Nanobody edits against a DUF1876 domain-containing protein

Target, a DUF1876 domain-containing protein from Catenulisporales (possibly a single domain of it): MDLNVKRWRANVFLFEEDGETAATAVLETGANTIHGVGSAKRNPADFDVEGIGDELAAGRALIALGRRLLGITEEDIAQVEGHPVHVSE

Starting nanobody, numbered sequentially along the chain: EVQVVESGGGLVQPGGSLRLSCAASGFTLGTDLLFLGWYRQAPGNQHERVAIIIPDDFTMYPDSVKGRFTISRDNAKNTGYLQMNSLKSEDTAVYYCAAMSVHNPDYEYWGQGTQVTVSS

Co-folded model of the target and the binder:
């Protein structure tokens, strides 16, 4: 049975070194692979909040991914229209 | 088949430099990379990550090598590198390249290792 649904997959990977967390978010659309990268450094004031670096890095990576996806849309529209465009978030 | 193969290890004097290479095959570093990392293991120790590079060429290093080691890649040659400067006897280890591809995000591909020995 074909439900006529497009399916995209996103994965987020986190890496930590000495109080810095980096994340890469990867979106596979079937036609493209798009990346977003984010990071967070542990602030001494955040010492007692476990996992905050993970959430910040991952959140920033996902936002960067979303912006890159919108930038691809702007490039596609600009190519058709022959001038630069901007797509709202 | 995805493979990564290290080369460039050897014997070097303290304060010297080496550049390790990680030749990738079966995937394209420029388009397919989730991460590329360099790890080392001295006898009796666990693996220690000494460098990673992820998309957009974001890099991270532990404090033990920061400022001395630089990870990079050349997408045209499908090869990663670890530039090691100001080498110390503590840097003596087998160095491994490890990578993960967006097309197989559940698997880490490891090379066989290359020996680096820092000795007078």
């Amino acid at each position: 049975m074909d439900l006529n649904v497009k399916r995209w997959r996103a994965n987020v990977f986190l890496f930590e070194e000495d109080g810095e967390t980096a994340a890469t978010a990867v979106l596979e659309t079937g036609a493209n692979t798009i990346h977003g990268v984010g990071s967070a450094k542990r602030n001494p004031a955040d010492f007692d909040v476990e996992g905050i670096g993970d959430e910040l890095a991952a959140g920033r990576a996902l936002i960067a991914l979303g912006r890159r996806l919108l930038g691809i849309t702007e490039e596609d529209i600009a190519q058709v229209e022959g001038h630069p465009v901007h797509v709202s978030e | 088949e995805v493979q990564v193969v290290e080369s460039g290890g050897g014997l070097v004097q303290p304060g010297g430099s080496l550049r390790l290479s990680c030749a990738a095959s079966g995937f394209t570093l420029g388009t397919d990379l989730l991460f590329l990392g360099w790890y080392r293991q001295a006898p009796g120790n666990q693996h220690e990550r000494v460098a990673i590079i992820i998309p957009d060429d974001f890099t991270m290093y532990p404090d033990s090598v920061k400022g001395r080691f630089t990870i990079s890649r050349d997408n045209a040659k499908n090869t990663g590198y670890l530039q090691m400067n100001s080498l110390k006897s503590e840097d003596t280890a087998v160095y491994y390249c490890a990578a993960m591809s967006v097309h197989n995000p559940d698997y880490e591909y490891w090379g066989q290792g290359t020996q680096v020995t820092v000795s007078s």

All structures and changes in binding were computed, not measured.

1. Predicted binding to the target was reduced after F58G. In the binder's CDR2, Phe58 had rested against the target's strand residues Ala22, Val37 and Ser39. The glycine variant could not be placed reliably on the target, probably because removing the ring left that patch uncovered. The starting design remained the baseline.

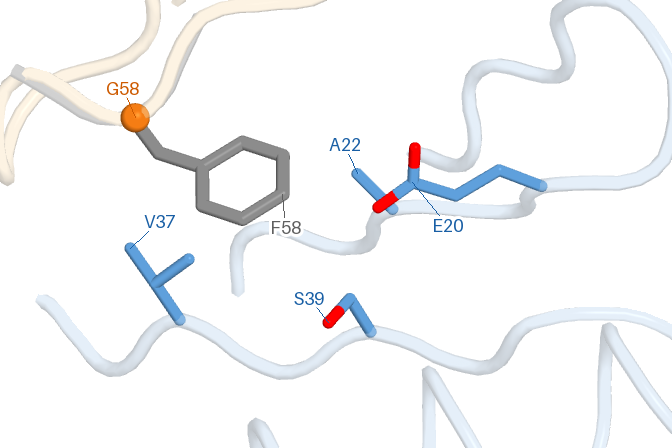
F58G laid onto the earlier design's pose, with the old side chain gray, the new residue orange, and target Glu20, Ala22, Val37 and Ser39 blue. Each close-up shows one of several predicted models, with close polar atoms joined by dashes; a bond that most other predictions lack is treated as absent in the text.

2. Note on P55K: predicted binding went up. Pro55 in CDR2 had touched target His35, and lysine kept that contact while also reaching Thr24. Elsewhere, binder Asp56 gained packing against His35, while binder Leu34 and Met60 lost contact with target Val26 and Glu16, respectively. The longer, more flexible side chain may have fitted better across the strands. P55K entered the baseline.

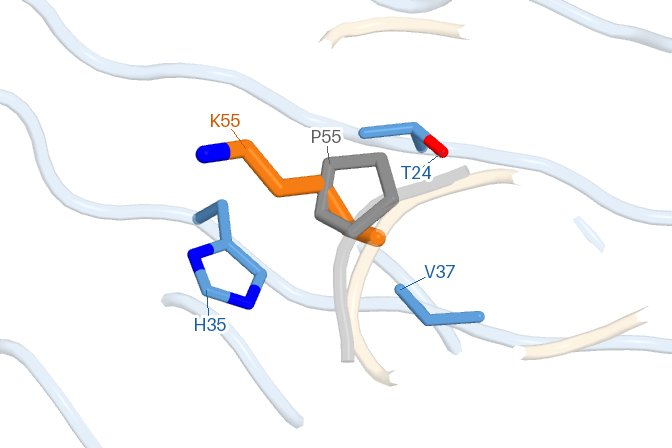
P55K beside target Thr24, His35 and Val37.

3. The edit in this round was D56N, and its predicted effect was strongly unfavorable for binding. Asp56 in CDR2 had formed a salt bridge with Arg68 on a target helix, hydrogen-bonded to target His35, and lain against His35 and Val37. Asparagine is similar in size but neutral, and it gave no dependable bound model, suggesting that the negative charge mattered. Asp56 was kept.

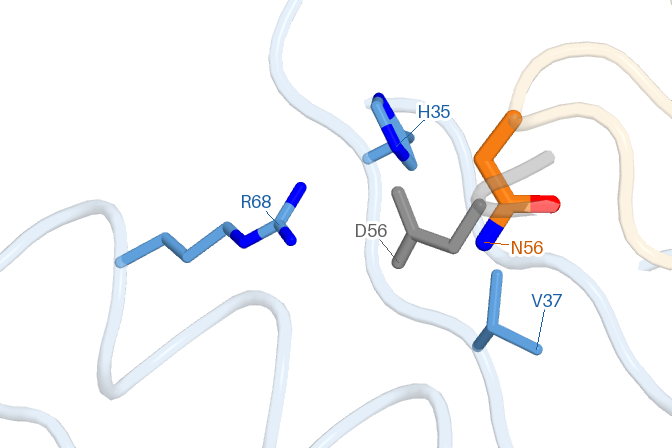
D56N with target His35, Val37 and Arg68.

4. The computed binding call for K55D was a large loss. Binder Lys55 had lain along target Thr24 and His35, whereas the aspartate variant had no clear binding position. A short acidic side chain would probably cover less of that surface, and might repel the binder's neighboring Asp56. The baseline was unchanged.

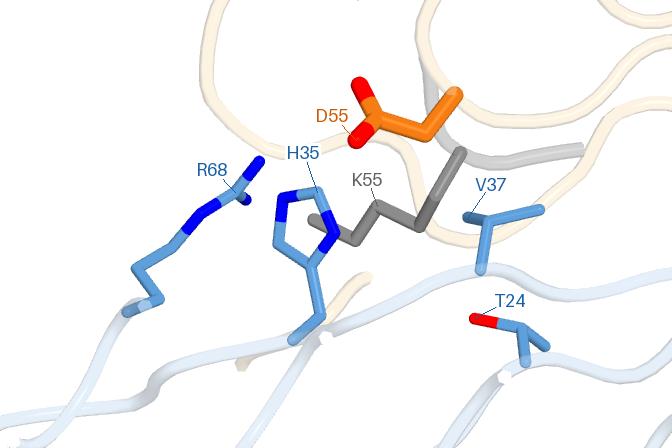
K55D near target Thr24, His35, Val37 and Arg68.

5. Of the baseline and the F35E variant, the better predicted binder was the baseline, by a wide margin. Phe35 in CDR1 had packed against target Phe15, and with glutamate the complex became uncertain. Burying a carboxylate beside a nonpolar ring is costly, which could have compounded the loss of aromatic packing. The edit was dropped.

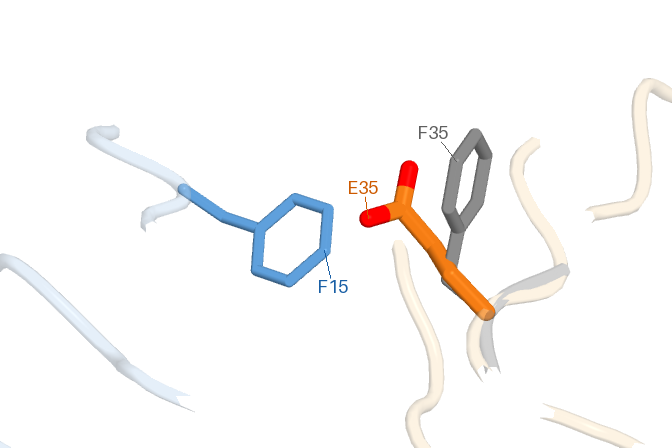
F35E laid onto the earlier design's pose, beside target Phe15.

6. Modelled binding after I54F was greatly reduced. Ile54 in CDR2 was another partner of target Phe15, and no trustworthy pose emerged once it was replaced. Phenylalanine is also hydrophobic, so the likelier problem was a ring too bulky for the space. Ile54 stayed.

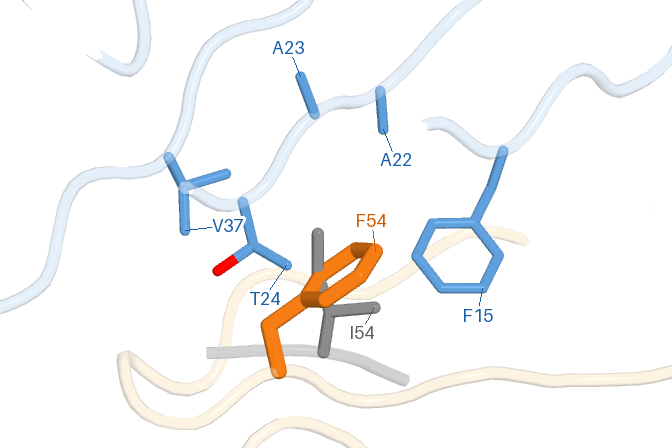
I54F among target Phe15, Ala22, Thr24 and Val37.

7. Note on I54L: predicted binding went down. Leucine kept the contact with target Phe15 and added Val37, but the surrounding interface shifted. Binder Leu34, Arg49 and Met60 picked up target Val26, Phe15 and Glu16, respectively, while binder Lys55, Asp56 and Phe58 lost their packing against Thr24, His35 and Val37. Isoleucine's branching may have seated CDR2 better, and it was retained.

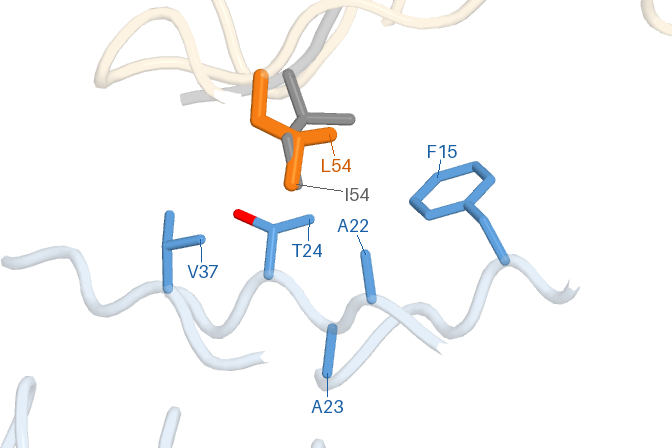
I54L among target Phe15, Ala22, Thr24 and Val37.

8. This round combined K55A, F58T, M60F and M100Q, with a predicted effect that was strongly unfavorable. In CDR2, Lys55 had contacted target Thr24 and His35; Phe58 had covered Ala22, Val37 and Ser39; and Met60 had sat among Phe15, Glu17, Glu20 and Ala22. Met100 in CDR3 had no consistent partner. The variant's placement was unresolved, and no single edit could be blamed. None was carried forward.

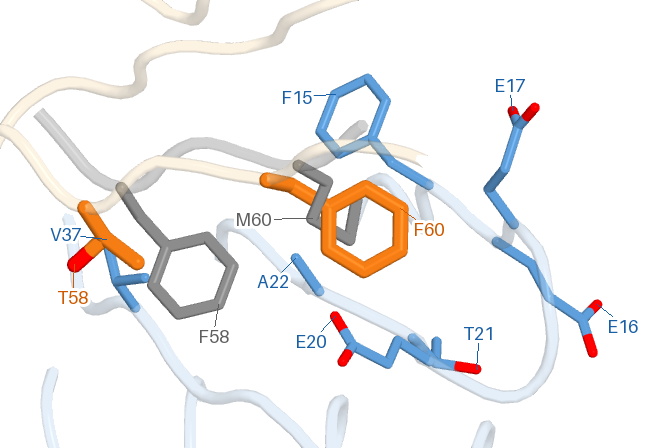
M60F and F58T with target Phe15, Glu17, Glu20, Ala22 and Val37.

9. The computed binding call for I52M was a gain. This CDR2 residue leaned on target Phe15 both before and after, so the contacts did not explain the difference. Methionine's flexibility and polarizable sulfur may have allowed a closer fit to the ring. I52M joined P55K in the baseline.

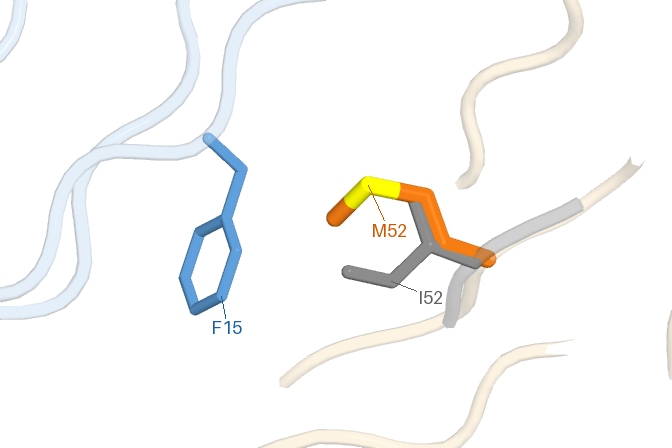
I52M beside target Phe15.

10. Between the baseline and the L34M variant, the prediction heavily favored the baseline. Leu34 in CDR1 had packed against target Phe13 and Thr24, and the methionine variant lacked a well-defined bound position. Both side chains are nonpolar, which suggested that leucine's branched shape mattered here. Leu34 was kept.

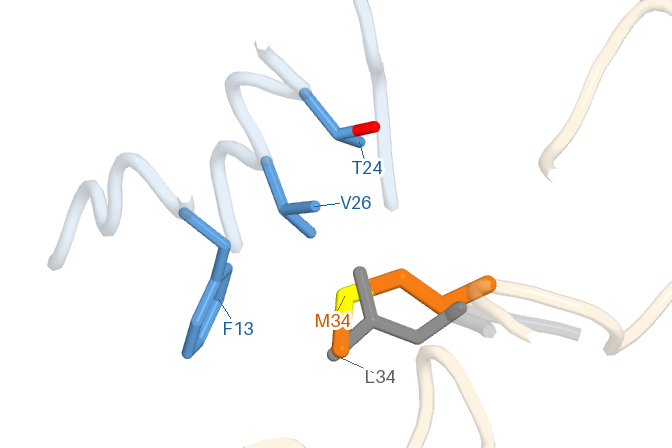
L34M with target Phe13, Thr24 and Val26.

11. After F35Q, I54L, F58V and H103Y together, predicted binding was sharply reduced. Binder Phe35 and Ile54 had met target Phe15, binder Phe58 had covered Ala22, Val37 and Ser39, and His103 in CDR3 had only grazed target Thr33. The new complex could not be modelled with confidence. I54L had been unfavorable alone, and removing the phenylalanine rings plausibly added to the cost, but the contributions were inseparable. The baseline stood.

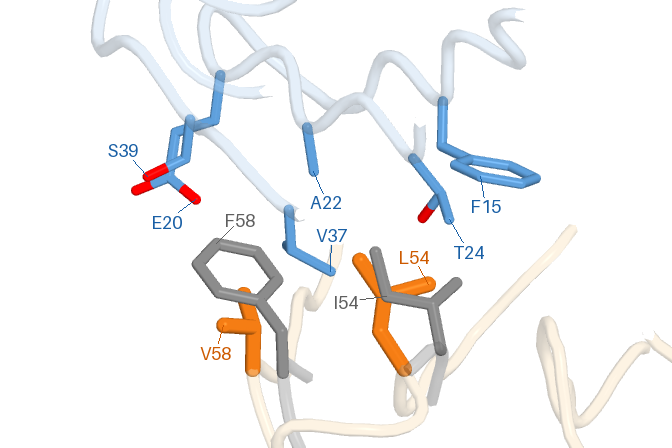
I54L and F58V with target Phe15, Ala22, Thr24, Val37 and Ser39.

12. Note on Y61S: predicted binding stayed about where it was. Tyr61 in CDR2 only brushed target Glu17, and serine did the same. This ring apparently contributed little to the interface, despite lying next to the well-packed binder Met60. The edit was not adopted.

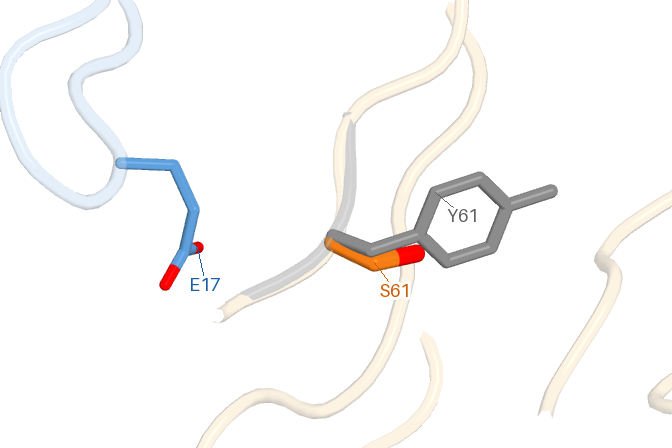
Y61S near target Glu17.

13. The next entry was K55A on its own, and its computed effect was unfavorable for binding. Alanine at this binder position still touched target His35 but no longer reached Thr24. Proline had lacked the same contact, supporting the inference that lysine's reach was useful. Lys55 remained.

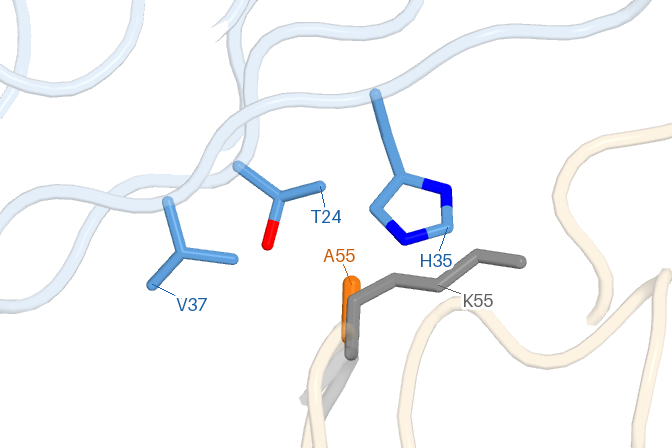
K55A beside target Thr24, His35 and Val37.

14. The predicted binding call for F58T alone was a large loss. Binder Phe58 had spanned target Ala22, Val37 and Ser39, and the threonine variant yielded no reliable complex. As with glycine, a small residue seemed unable to replace the broad face of the ring, though size alone would not explain why this drop was steeper. The edit was discarded.

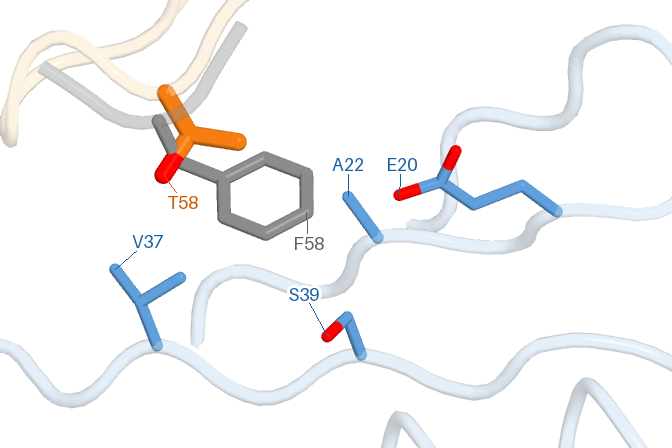
F58T with target Glu20, Ala22, Val37 and Ser39.

15. Of the baseline and the L34V variant, the baseline was expected to bind far better. Valine held on to target Phe13 but lost Thr24. Binder Lys55 also lost Thr24, and binder Asp56 lost its hydrogen bond to target His35, while binder Met100 gained contact with Phe13. Shortening this CDR1 side chain appeared to disturb CDR2 as well. Leu34 stayed.

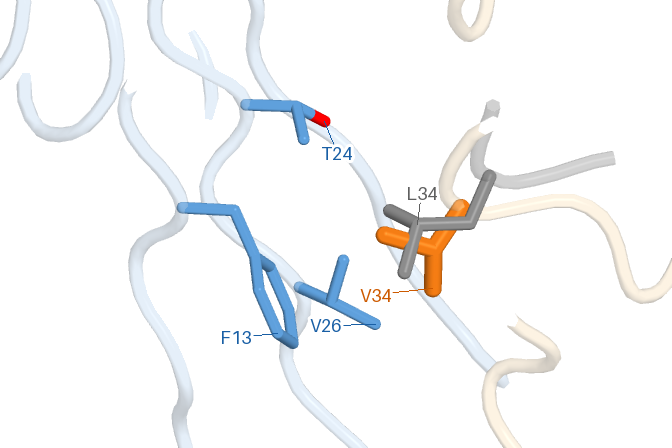
L34V with target Phe13, Thr24 and Val26.

16. Modelled binding after M60Y was much reduced. Binder Met60 had nestled among target Phe15, Glu17, Glu20 and Ala22, and tyrosine left the binding geometry uncertain. A rigid, bulky ring may not have fitted where a flexible chain could. The baseline kept Met60.

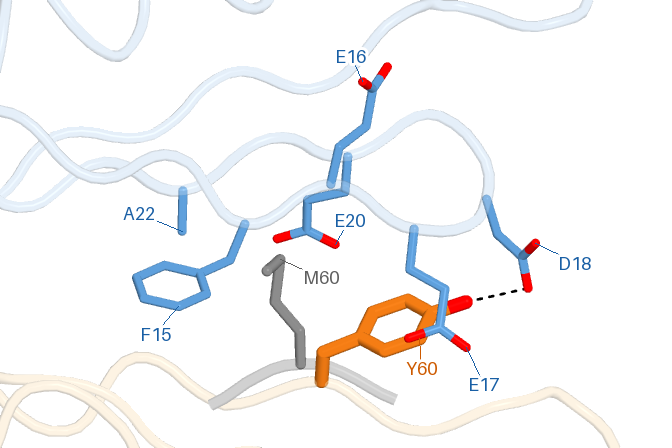
M60Y among target Phe15, Glu16, Glu17, Glu20 and Ala22.

17. Note on G30A, F35Y, F58Y and S101D together: predicted binding went up. Binder Tyr58 preserved the packing against target Ala22, Val37 and Ser39, extended it to Glu20, and added hydrogen bonds to Glu20 and Ser39. Binder Tyr35 met target Phe15 as phenylalanine had. Positions 30 in CDR1 and 101 in CDR3 made no lasting target contact before or after. The new hydrogen bonds were a plausible source of the gain, but no variant isolated F58Y. All four edits were carried forward.

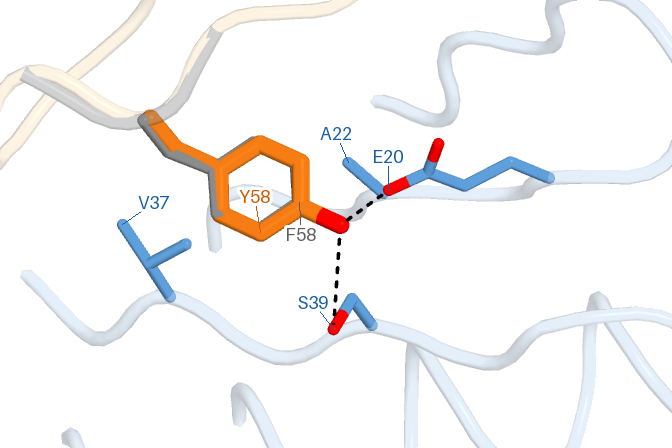
F58Y with target Glu20, Ala22, Val37 and Ser39.

The best design came from round 17 and carried G30A, F35Y, I52M, P55K, F58Y and S101D. It was predicted to bind far better than the starting nanobody, with a confidently modelled interface.

Final sequence: EVQVVESGGGLVQPGGSLRLSCAASGFTLATDLLYLGWYRQAPGNQHERVAMIIKDDYTMYPDSVKGRFTISRDNAKNTGYLQMNSLKSEDTAVYYCAAMDVHNPDYEYWGQGTQVTVSS

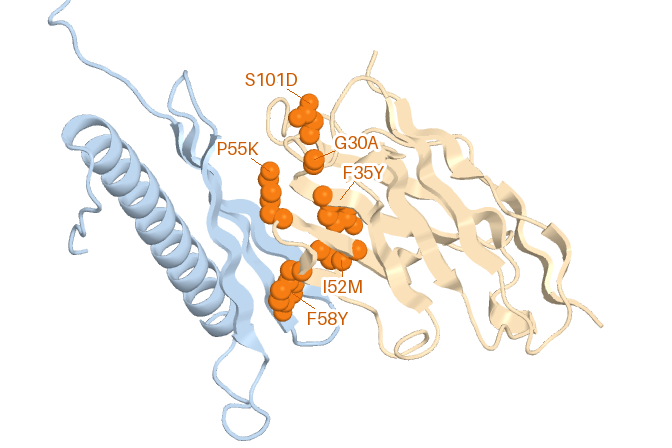
The whole final complex, with the target pale blue, the binder pale orange, and side chains that differ from the start as orange spheres.

Overall, the predictions favored a binder that covered the target's strands with closely fitted nonpolar side chains, mostly from CDR2. Around target Phe15, that meant an aromatic ring at binder position 35, methionine at 52 and 60, and isoleucine at 54. Leucine at 34 suited target Phe13 and Thr24.

They also favored specific polar residues in CDR2: a long lysine at 55 reaching target Thr24 and His35, and aspartate at 56 pairing with target Arg68 and His35. Position 58 called for an aromatic ring, with tyrosine offering hydrogen bonds to target Glu20 and Ser39. The salt bridge from framework Arg49 to target Glu17 and the CDR3 packing by Val102 and Pro105 were present in the final model, but those positions were never edited.

The changes to avoid, by these predictions, were small residues at binder positions 55 or 58, acids at 35 or 55, loss of the charge at 56, and rings at 54 or 60. Even conservative hydrophobic swaps at 34 and 54 lowered predicted binding, so side-chain shape appeared to matter there as well as nonpolar character.